Side-chain swaps in a minibinder against an FMN reductase-like protein

The target was an NADPH-dependent FMN reductase-like domain-containing protein from Micromonosporaceae.

Target sequence: MSRIVVVSGNPRPGSRTSVLAIAVGEALGEKTGGFPPTVIEVGELGAGLLTPGDEATAAAVTALREAEVLVVATPTYKGSYTGVLKVLLDQLPAQALAGKTAVPVVTAGVPPQAAAAEALLRQLLTELGADVADGLPVVESDLPETKAIADRYAEAYSNRTAS

Starting binder sequence: DKKIQSIEYDLEKGPFDLLKGILRFKGKPSEKELEEFAIKLKEKKKEILKKFPNIFINPFMDIIKGKSVAYIFGNKKEIEEAKKILKEILK

The predicted pose of the binder on its target:
């Protein structure tokens, strides 16, 4: 059974970036007839990210490793994905995302920032072994259109992967 | 009984001129019970969309908190009606 996992790298749970990421994961799931996405709000892990043996972090890592499709989302902090997202992904062994499709989703204040952070996130996901799909760089001023953005992305994704 | 038994509901200011309804489904369901619940959620989402085509509903599983959640974006009437329909999953 295909499972979509959404990772929101915003340190604050329930952020606008999280809403966009969840919407993308839900729209992708509807195209595959699957269940609602499993969501990892990285900000809910807090200090657990740095705590050996933390059960919540271990569950998040397990969900990442079991996913077939990952939506990996982040706001743009200092031109890049967030540090908390990187700390979570650092828990993965080499090539842990091999055989998986990763969808990079980035929010930023202006288009060049979103594009630059998406490129860095794409590079990270490629390093982890993922088959990285077309990215979704989104300008914060466009977030009122989150539903339409997510639906259009999922439609395009479905058309490219339909066989 | 560890099934999903009740709903916690919060209503917040949402993006732009919309409200954000948050339904958190409480209980400690097994993985099989979560899958059955997810199917019912999908069916109820379809029912809600027939009634309110412009409503925006995102069901998901918050794995860290171990809860099924639905975000609902719309006006207050739409969200309250969606909540009633989703509550039917509990019987």
């Amino acid at each position: 059974m295909s499972r979509i996992v959404v990772v929101s790298g915003n340190p604050r749970p329930g952020s606008r970036t999280s809403v966009l990421a969840i919407a993308v994961g839900e729209a992708l799931g509807e195209k595959t007839g699957g269940f609602p996405p499993t969501v990892i709000e990285v900000g809910e892990l807090g200090a657990g990210l740095l705590t050996p043996g933390d059960e919540a972090t271990a569950a998040a890592v397990t969900a990442l490793r079991e996913a077939e499709v990952l939506v990996v989302a982040t706001p743009t902090y200092k031109g890049s994905y967030t540090g908390v997202l990187k700390v979570l992904l650092d828990q993965l062994p080499a090539q842990a995302l091999a055989g998986k499709t990763a969808v990079p989703v980035v929010t930023a204040g202006v288009p060049p920032q979103a594009a630059a952070a998406e490129a860095l996130l794409r590079q990270l996901l490629t390093e982890l072994g993922a088959d990285v799909a077309d990215g979704l760089p989104v300008v914060e001023s466009d977030l009122p259109e989150t539903k339409a953005i997510a639906d259009r992305y999922a439609e395009a994704y479905s058309n490219r992967t339909a066989s | 009984d560890k099934k999903i038994q009740s709903i916690e509901y919060d209503l917040e200011k949402g993006p732009f001129d919309l409200l954000k309804g948050i339904l958190r489904f409480k209980g400690k369901p097994s993985e099989k019970e979560l899958e059955e619940f997810a199917i019912k959620l999908k069916e109820k989402k379809k029912e809600i969309l027939k009634k309110f085509p412009n409503i925006f509903i995102n069901p998901f599983m918050d794995i860290i908190k171990g809860k099924s959640v639905a975000y609902i974006f719309g006006n207050k009437k739409e969200i309250e009606e969606a909540k009633k329909i989703l509550k039917e999953i509990l019987k």

All structures and changes in binding described here were computed, and none was measured.

1. The first variant carried I64K. Binder Ile64 sat in a loop and rested against target Ile40, Glu44 and Leu45. According to the structural model, the swap greatly decreased binding, and the starting design remained the parent. The variant could not be placed on the target with confidence. Although lysine might have paired with Glu44, it probably served poorly beside Ile40 and Leu45, where its charged tip would be partly cut off from water.

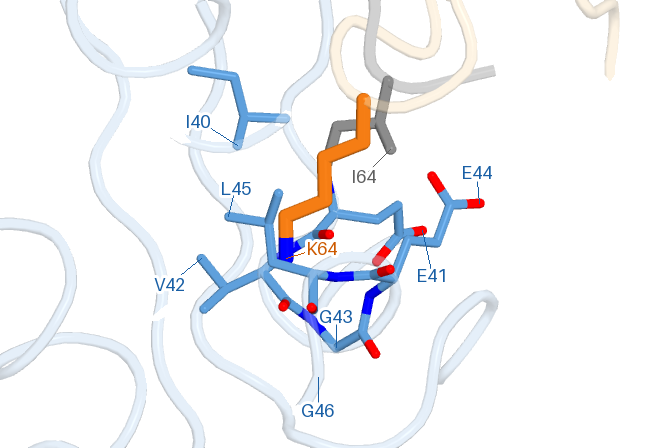
I64K overlaid on the parent's pose near target Ile40, Glu44 and Leu45, with the old side chain in gray, the new one in orange and target residues in blue. Throughout, dashed lines are the polar contacts of just the one model drawn; the text goes by what most predictions agree on, which may be fewer bonds.

2. I63L altered the preceding loop residue. Binder Ile63 lay against target Thr38 and Ile40 and formed a backbone hydrogen bond with Val39. The predicted grip on the target tightened, and this variant became the parent. Leu63 kept those interactions and also reached target Ala60, while elsewhere binder Lys20 gained a hydrogen bond to the backbone of target Gly14. Leucine branches one carbon farther from the main chain than isoleucine, which may have let it fill the space toward Ala60.

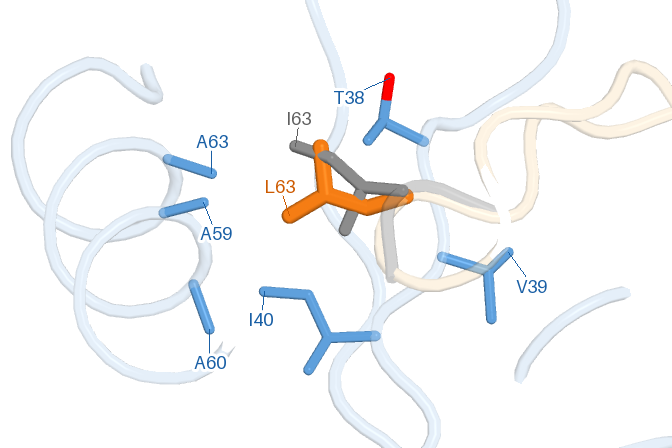
I63L with target Thr38, Val39, Ile40 and Ala60.

3. D62N removed a negative charge from the binder's third strand, where Asp62 lay close to the like-charged target Glu44. Set against the parent, the variant was found to be far inferior in predicted binding and was dropped. No reliable pose emerged. The parent's contacts did not explain this result, since a neutral amide of similar size should have eased the repulsion.

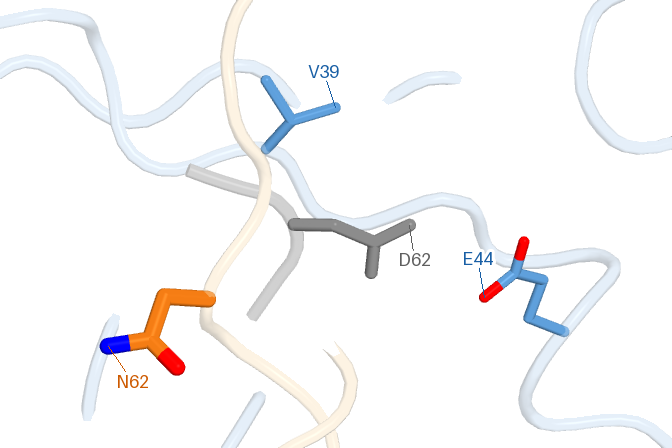
D62N with target Val39 and Glu44.

4. A38N fell in the binder's first helix, where Ala38 touched target Phe35 and Pro36. The computed consequence was greatly weakened binding, so the parent was retained. The variant's position on the target was uncertain. A methyl group can sit close against aromatic and proline rings, whereas the larger, polar asparagine may have crowded them without finding a hydrogen-bond partner. Asparagine also favors a helix less than alanine does.

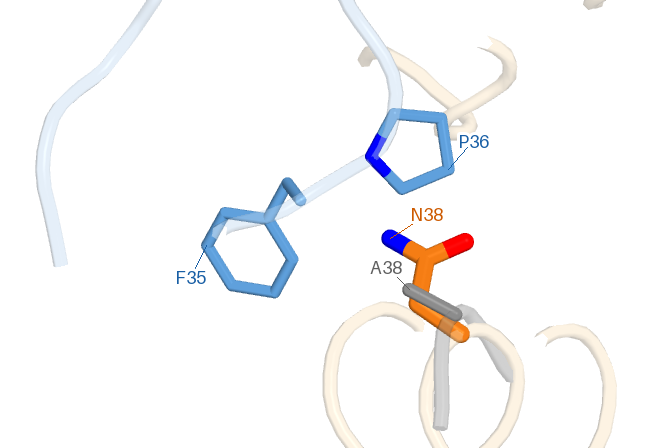
A38N overlaid on the parent's pose beside target Phe35 and Pro36.

5. D62H placed an imidazole ring at the strand position where binder Asp62 neighbored target Glu44. The swap was predicted to weaken binding severely and was not kept. The model gave no dependable arrangement of the two chains. The ring may have been too bulky for the site, but size could not account for the earlier result with asparagine. In this parent, neither way of removing the charge had helped.

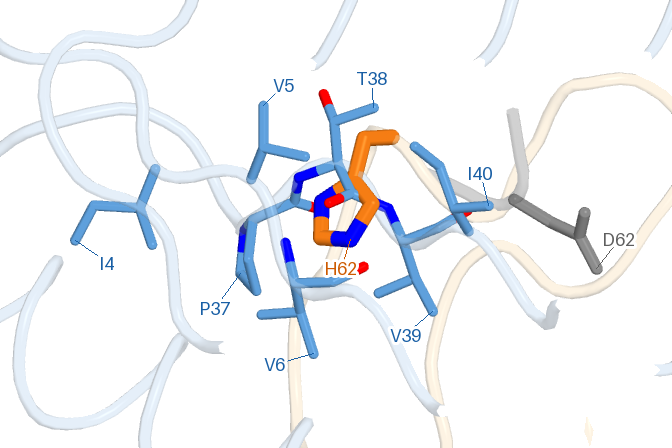
D62H overlaid on the parent's pose near target Pro37, Thr38, Val39 and Ile40.

6. F56R replaced an aromatic residue in the binder's third strand. In the starting design, Phe56 had lain against target Ala23, Thr146 and Lys147. According to the model, binding decreased sharply, and the parent stood. No trustworthy complex was obtained. Phenylalanine offers a flat, nonpolar face to small side chains and to the hydrocarbon stem of a lysine. Arginine probably gave up that fit while bringing a positive charge near Lys147.

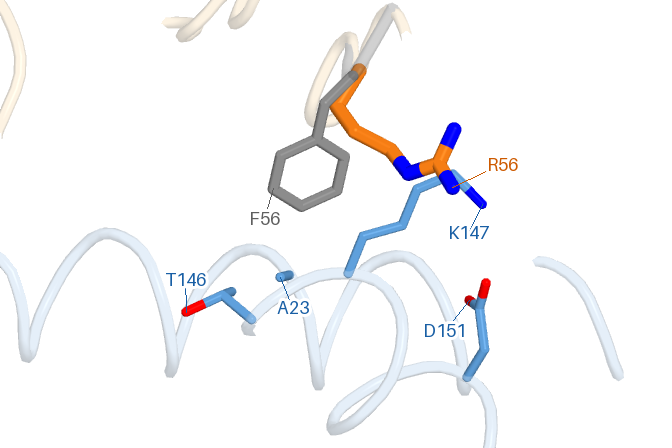
F56R overlaid on the parent's pose among target Ala23, Thr146, Lys147 and Asp151.

7. F16G/F60I exchanged two phenylalanines. Binder Phe16, in a loop, touched target Pro144, and Phe60, in the third strand, nestled among target Ile22, Pro37 and Val39. The modelled grip loosened greatly, and neither swap was carried forward. The variant had no well-defined pose. Glycine would have removed the contact with Pro144 and made the loop more flexible, while isoleucine may have underfilled the hydrophobic site. The two effects could not be separated.

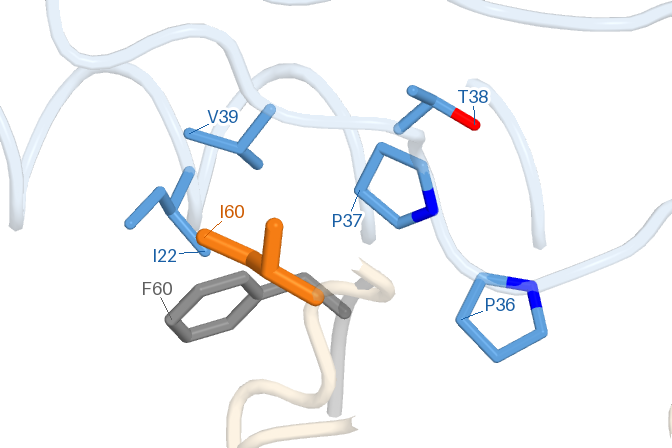
F60I overlaid on the parent's pose near target Ile22, Pro37 and Val39.

8. E35R/Y71S combined a charge reversal with the removal of a ring. Binder Glu35, in the first helix, leaned on target Phe35, and Tyr71, in the fourth strand, covered target Val19 and Ile22. Compared with the parent, the variant showed far inferior predicted binding and was set aside. It could not be positioned reliably. Serine was probably too short to cover the two nonpolar residues, and arginine may have been unwelcome near target Arg3. Either swap, or both, could have been responsible.

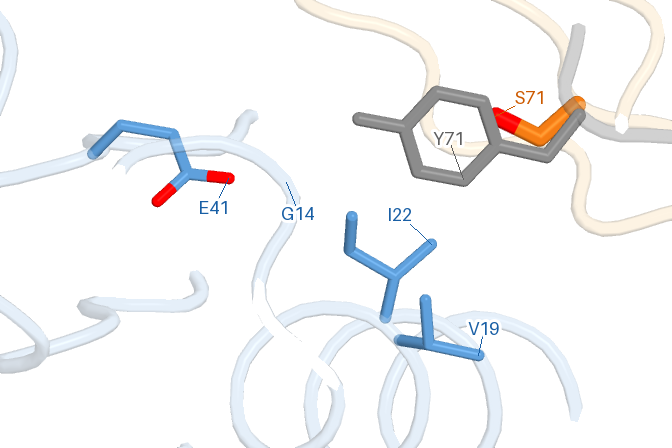
Y71S overlaid on the parent's pose near target Gly14, Val19, Ile22 and Glu41.

9. K65L changed a binder loop residue that lay along target Glu44 and had formed a salt bridge with it in the starting design. The predicted consequence was much weaker binding, and Lys65 was retained. Leu65 still touched Glu44, but contacts disappeared elsewhere. Binder Lys42 lost its hydrogen bond to the backbone of target Gly33, and binder Asn58 and Pro59 parted from target Ala23 and Glu26, respectively. A positive charge near Glu44 may have helped to seat the whole binder, a role that leucine could not fill.

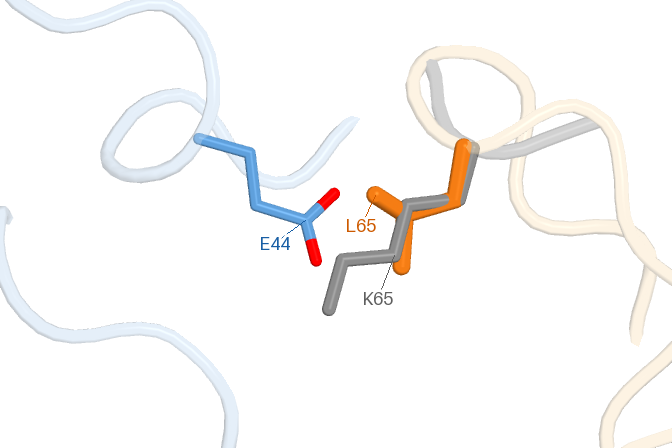
K65L beside target Glu44.

10. I55R affected the loop leading into the binder's third strand, where Ile55 only grazed target Lys147. The swap was computed to weaken binding greatly and was discarded. The placement of the variant was unresolved. So slight a contact did not explain so large a loss. Arginine may have repelled Lys147, or the isoleucine may have supported the binder's own fold.

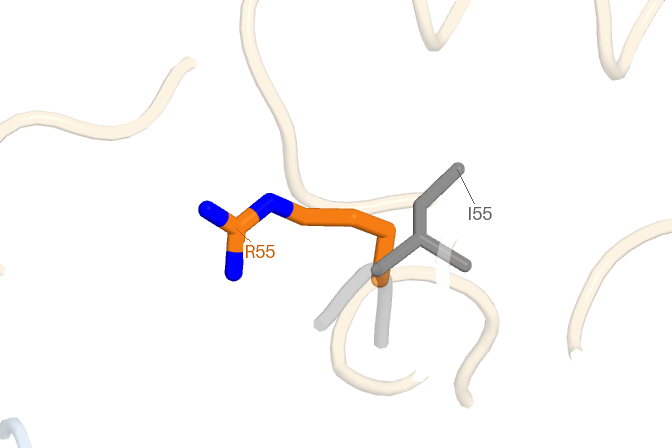
I55R overlaid on the parent's pose, with no target residue close enough to be drawn.

11. A38M/K42H changed successive turns of the binder's first helix. Ala38 faced target Phe35 and Pro36, and Lys42 donated a hydrogen bond to the backbone of target Gly33. According to the structural model, the pair decreased binding substantially, leaving the parent in place. No credible pose was found. Methionine, like asparagine before it, may have been too large for position 38, and the shorter histidine may have failed to reach the target backbone. Neither swap was tested alone.

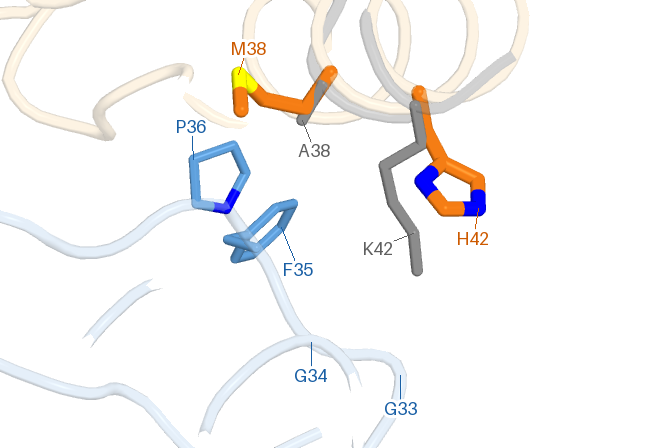
A38M/K42H overlaid on the parent's pose beside target Gly33, Gly34, Phe35 and Pro36.

12. M61I lay in the binder's third strand. Met61 formed backbone hydrogen bonds with target Pro37 and Val39, and its side chain touched Thr38. The predicted grip tightened, and the variant, now carrying I63L/M61I, became the parent. Ile61 preserved the backbone bonds but no longer contacted Thr38, and binder Glu35 gained a salt bridge with target Arg3. Because β-branched residues favor an extended backbone, isoleucine may have steadied the pairing between the binder and target strands.

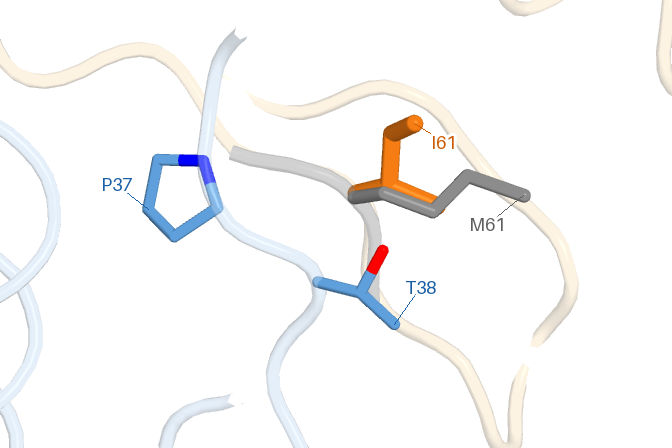
M61I with target Pro37 and Thr38.

13. N58L/D62N altered two more positions in that strand. Binder Asn58 touched target Ala23, and Asp62 still lay near target Glu44. Set against the parent, the variant was found to be superior in predicted binding, and both swaps were carried forward. Leu58 spread across target Ile22, Ala23 and Glu26, and Asn62 formed a hydrogen bond with Glu44. Binder Lys65 lost its salt bridge with Glu44, and Tyr71 lost contact with Ile22. Broader nonpolar contact and the replacement of a repulsion by a hydrogen bond were both plausible contributors, although neither was isolated. D62N had fared badly in variant 3, so its effect may have depended on Leu58, Ile61 or both.

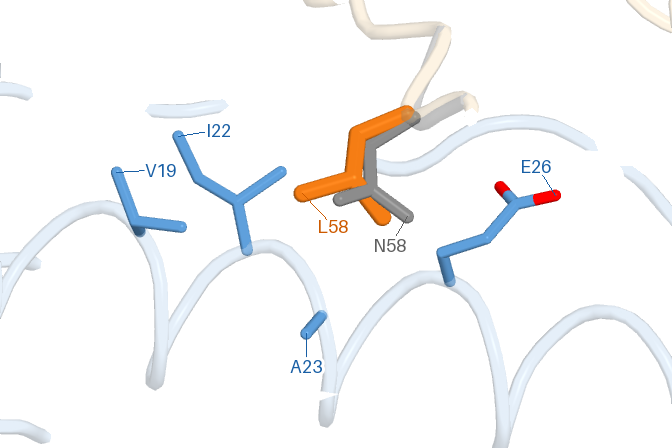
N58L with target Val19, Ile22, Ala23 and Glu26.

14. L58R put a long, charged side chain where binder Leu58 lay over target Ile22, Ala23 and Glu26. The modelled consequence was greatly weakened binding, and the parent was kept. Arg58 touched only Ala23 and formed no salt bridge with Glu26. Binder Phe56 regained contact with Ala23, which evidently did not compensate. This face of the target helix appeared to suit a compact hydrophobic group better than a charge complementary to the nearby glutamate.

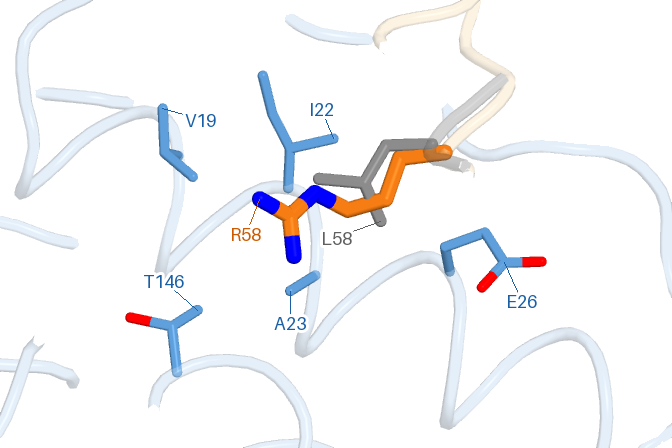
L58R with target Val19, Ile22, Ala23, Glu26 and Thr146.

15. D17N/N75D removed a negative charge from one binder loop and added one to another. Neither Asp17 nor Asn75 made a persistent contact with the target. The swaps left predicted binding essentially as it was, and they were not adopted. The new residues likewise stayed clear of the target. Conservative changes away from the interface, with no change in net charge, probably had little to act on.

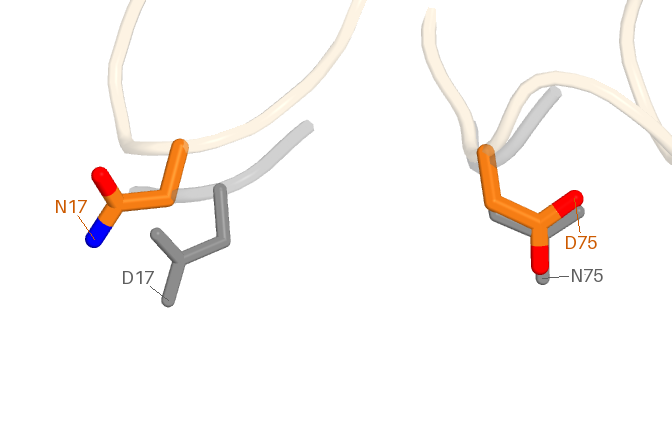
D17N/N75D, with no target residue close enough to be drawn.

16. L58S introduced a small polar residue in place of the binder leucine that covered target Ile22, Ala23 and Glu26. According to the model, binding decreased steeply, and Leu58 was retained. The variant settled into no convincing pose. Serine presumably left much of the nonpolar patch uncovered. Earlier parents had bound in the model with asparagine here, so polarity alone was unlikely to be the whole explanation.

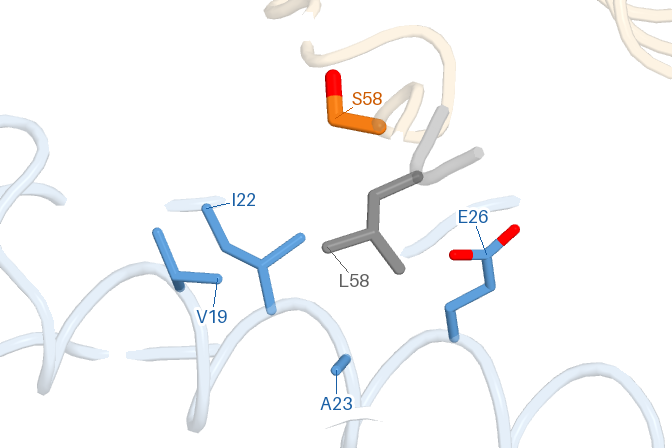
L58S with target Val19, Ile22, Ala23 and Glu26.

17. F73T replaced a ring in the binder's fourth strand, where Phe73 rested on target Val19. The predicted grip loosened, though not drastically, and the parent was unchanged. Thr73 made no lasting contact with the target. New contacts between binder Pro15 and target Arg16, and between binder Ile64 and target Ala56, did not offset the loss. Threonine suits a strand but was probably too short to reach Val19.

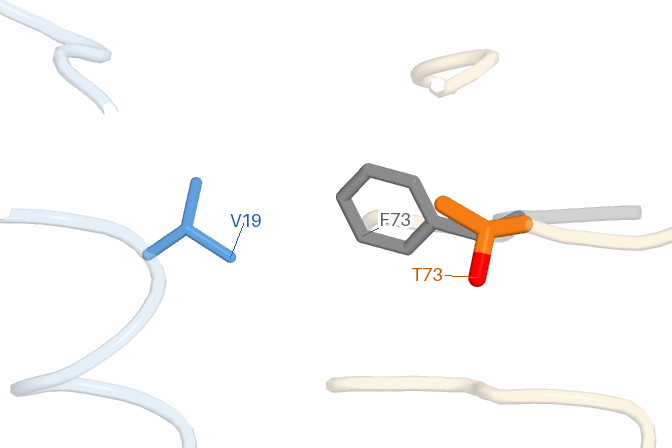
F73T beside target Val19.

18. N62Q lengthened by one methylene the binder side chain that formed a hydrogen bond with target Glu44. Judged against the parent, the variant was far inferior in predicted binding and was rejected. Its pose could not be established. Glutamine offers the same amide as asparagine, so the extra length and flexibility may have displaced that group from Glu44 or disturbed the adjacent strand pairing.

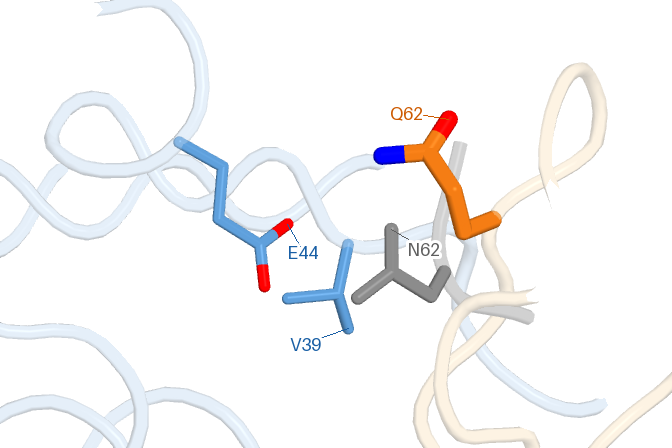
N62Q overlaid on the parent's pose near target Val39 and Glu44.

The best design overall was variant 13, which carried N58L/M61I/D62N/I63L. Its predicted binding was far better than that of the starting design, and its interface was modelled with confidence.

Final binder sequence: DKKIQSIEYDLEKGPFDLLKGILRFKGKPSEKELEEFAIKLKEKKKEILKKFPNIFILPFINLIKGKSVAYIFGNKKEIEEAKKILKEILK

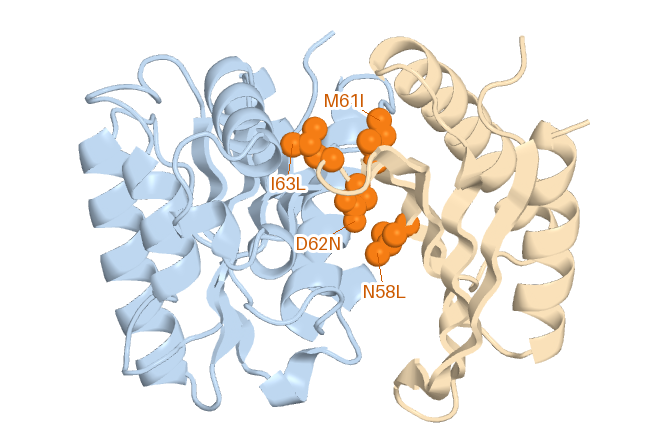
The whole final complex, with the target in pale blue, the binder in pale orange and the side chains that differ from the start as orange spheres.

The predictions favored a binder that paired its backbone with target Pro37 and Val39 through positions 61 and 63 and placed hydrophobic side chains on either side of that pairing. They preferred β-branched isoleucine at binder position 61, leucine at 63 to reach target Ala60, and isoleucine at 64 against target Leu45. Over the target helix bearing Val19, Ile22 and Ala23, they favored leucine at 58 and an aromatic ring at 73, with another ring at 56 against target Thr146 and Lys147. Binder Phe16, Phe60 and Tyr71 also covered nonpolar target residues, although they were changed only in paired swaps. Position 38 appeared to need a small residue against target Pro36.

Among polar contacts, the predictions favored lysine at binder position 65 beside target Glu44, and asparagine at 62 only in the design that also had Leu58 and Ile61. The final model also placed binder Glu31 and Glu35 against target Arg3, Lys45 against target Glu26 and Glu30, and Lys42 at the backbone of target Gly34, but these contacts were not tested individually. The predictions argued against positive charges in place of the hydrophobic residues at 55, 56, 58 and 64, against small polar residues at 58 and 73, and against larger side chains at 38 and 62.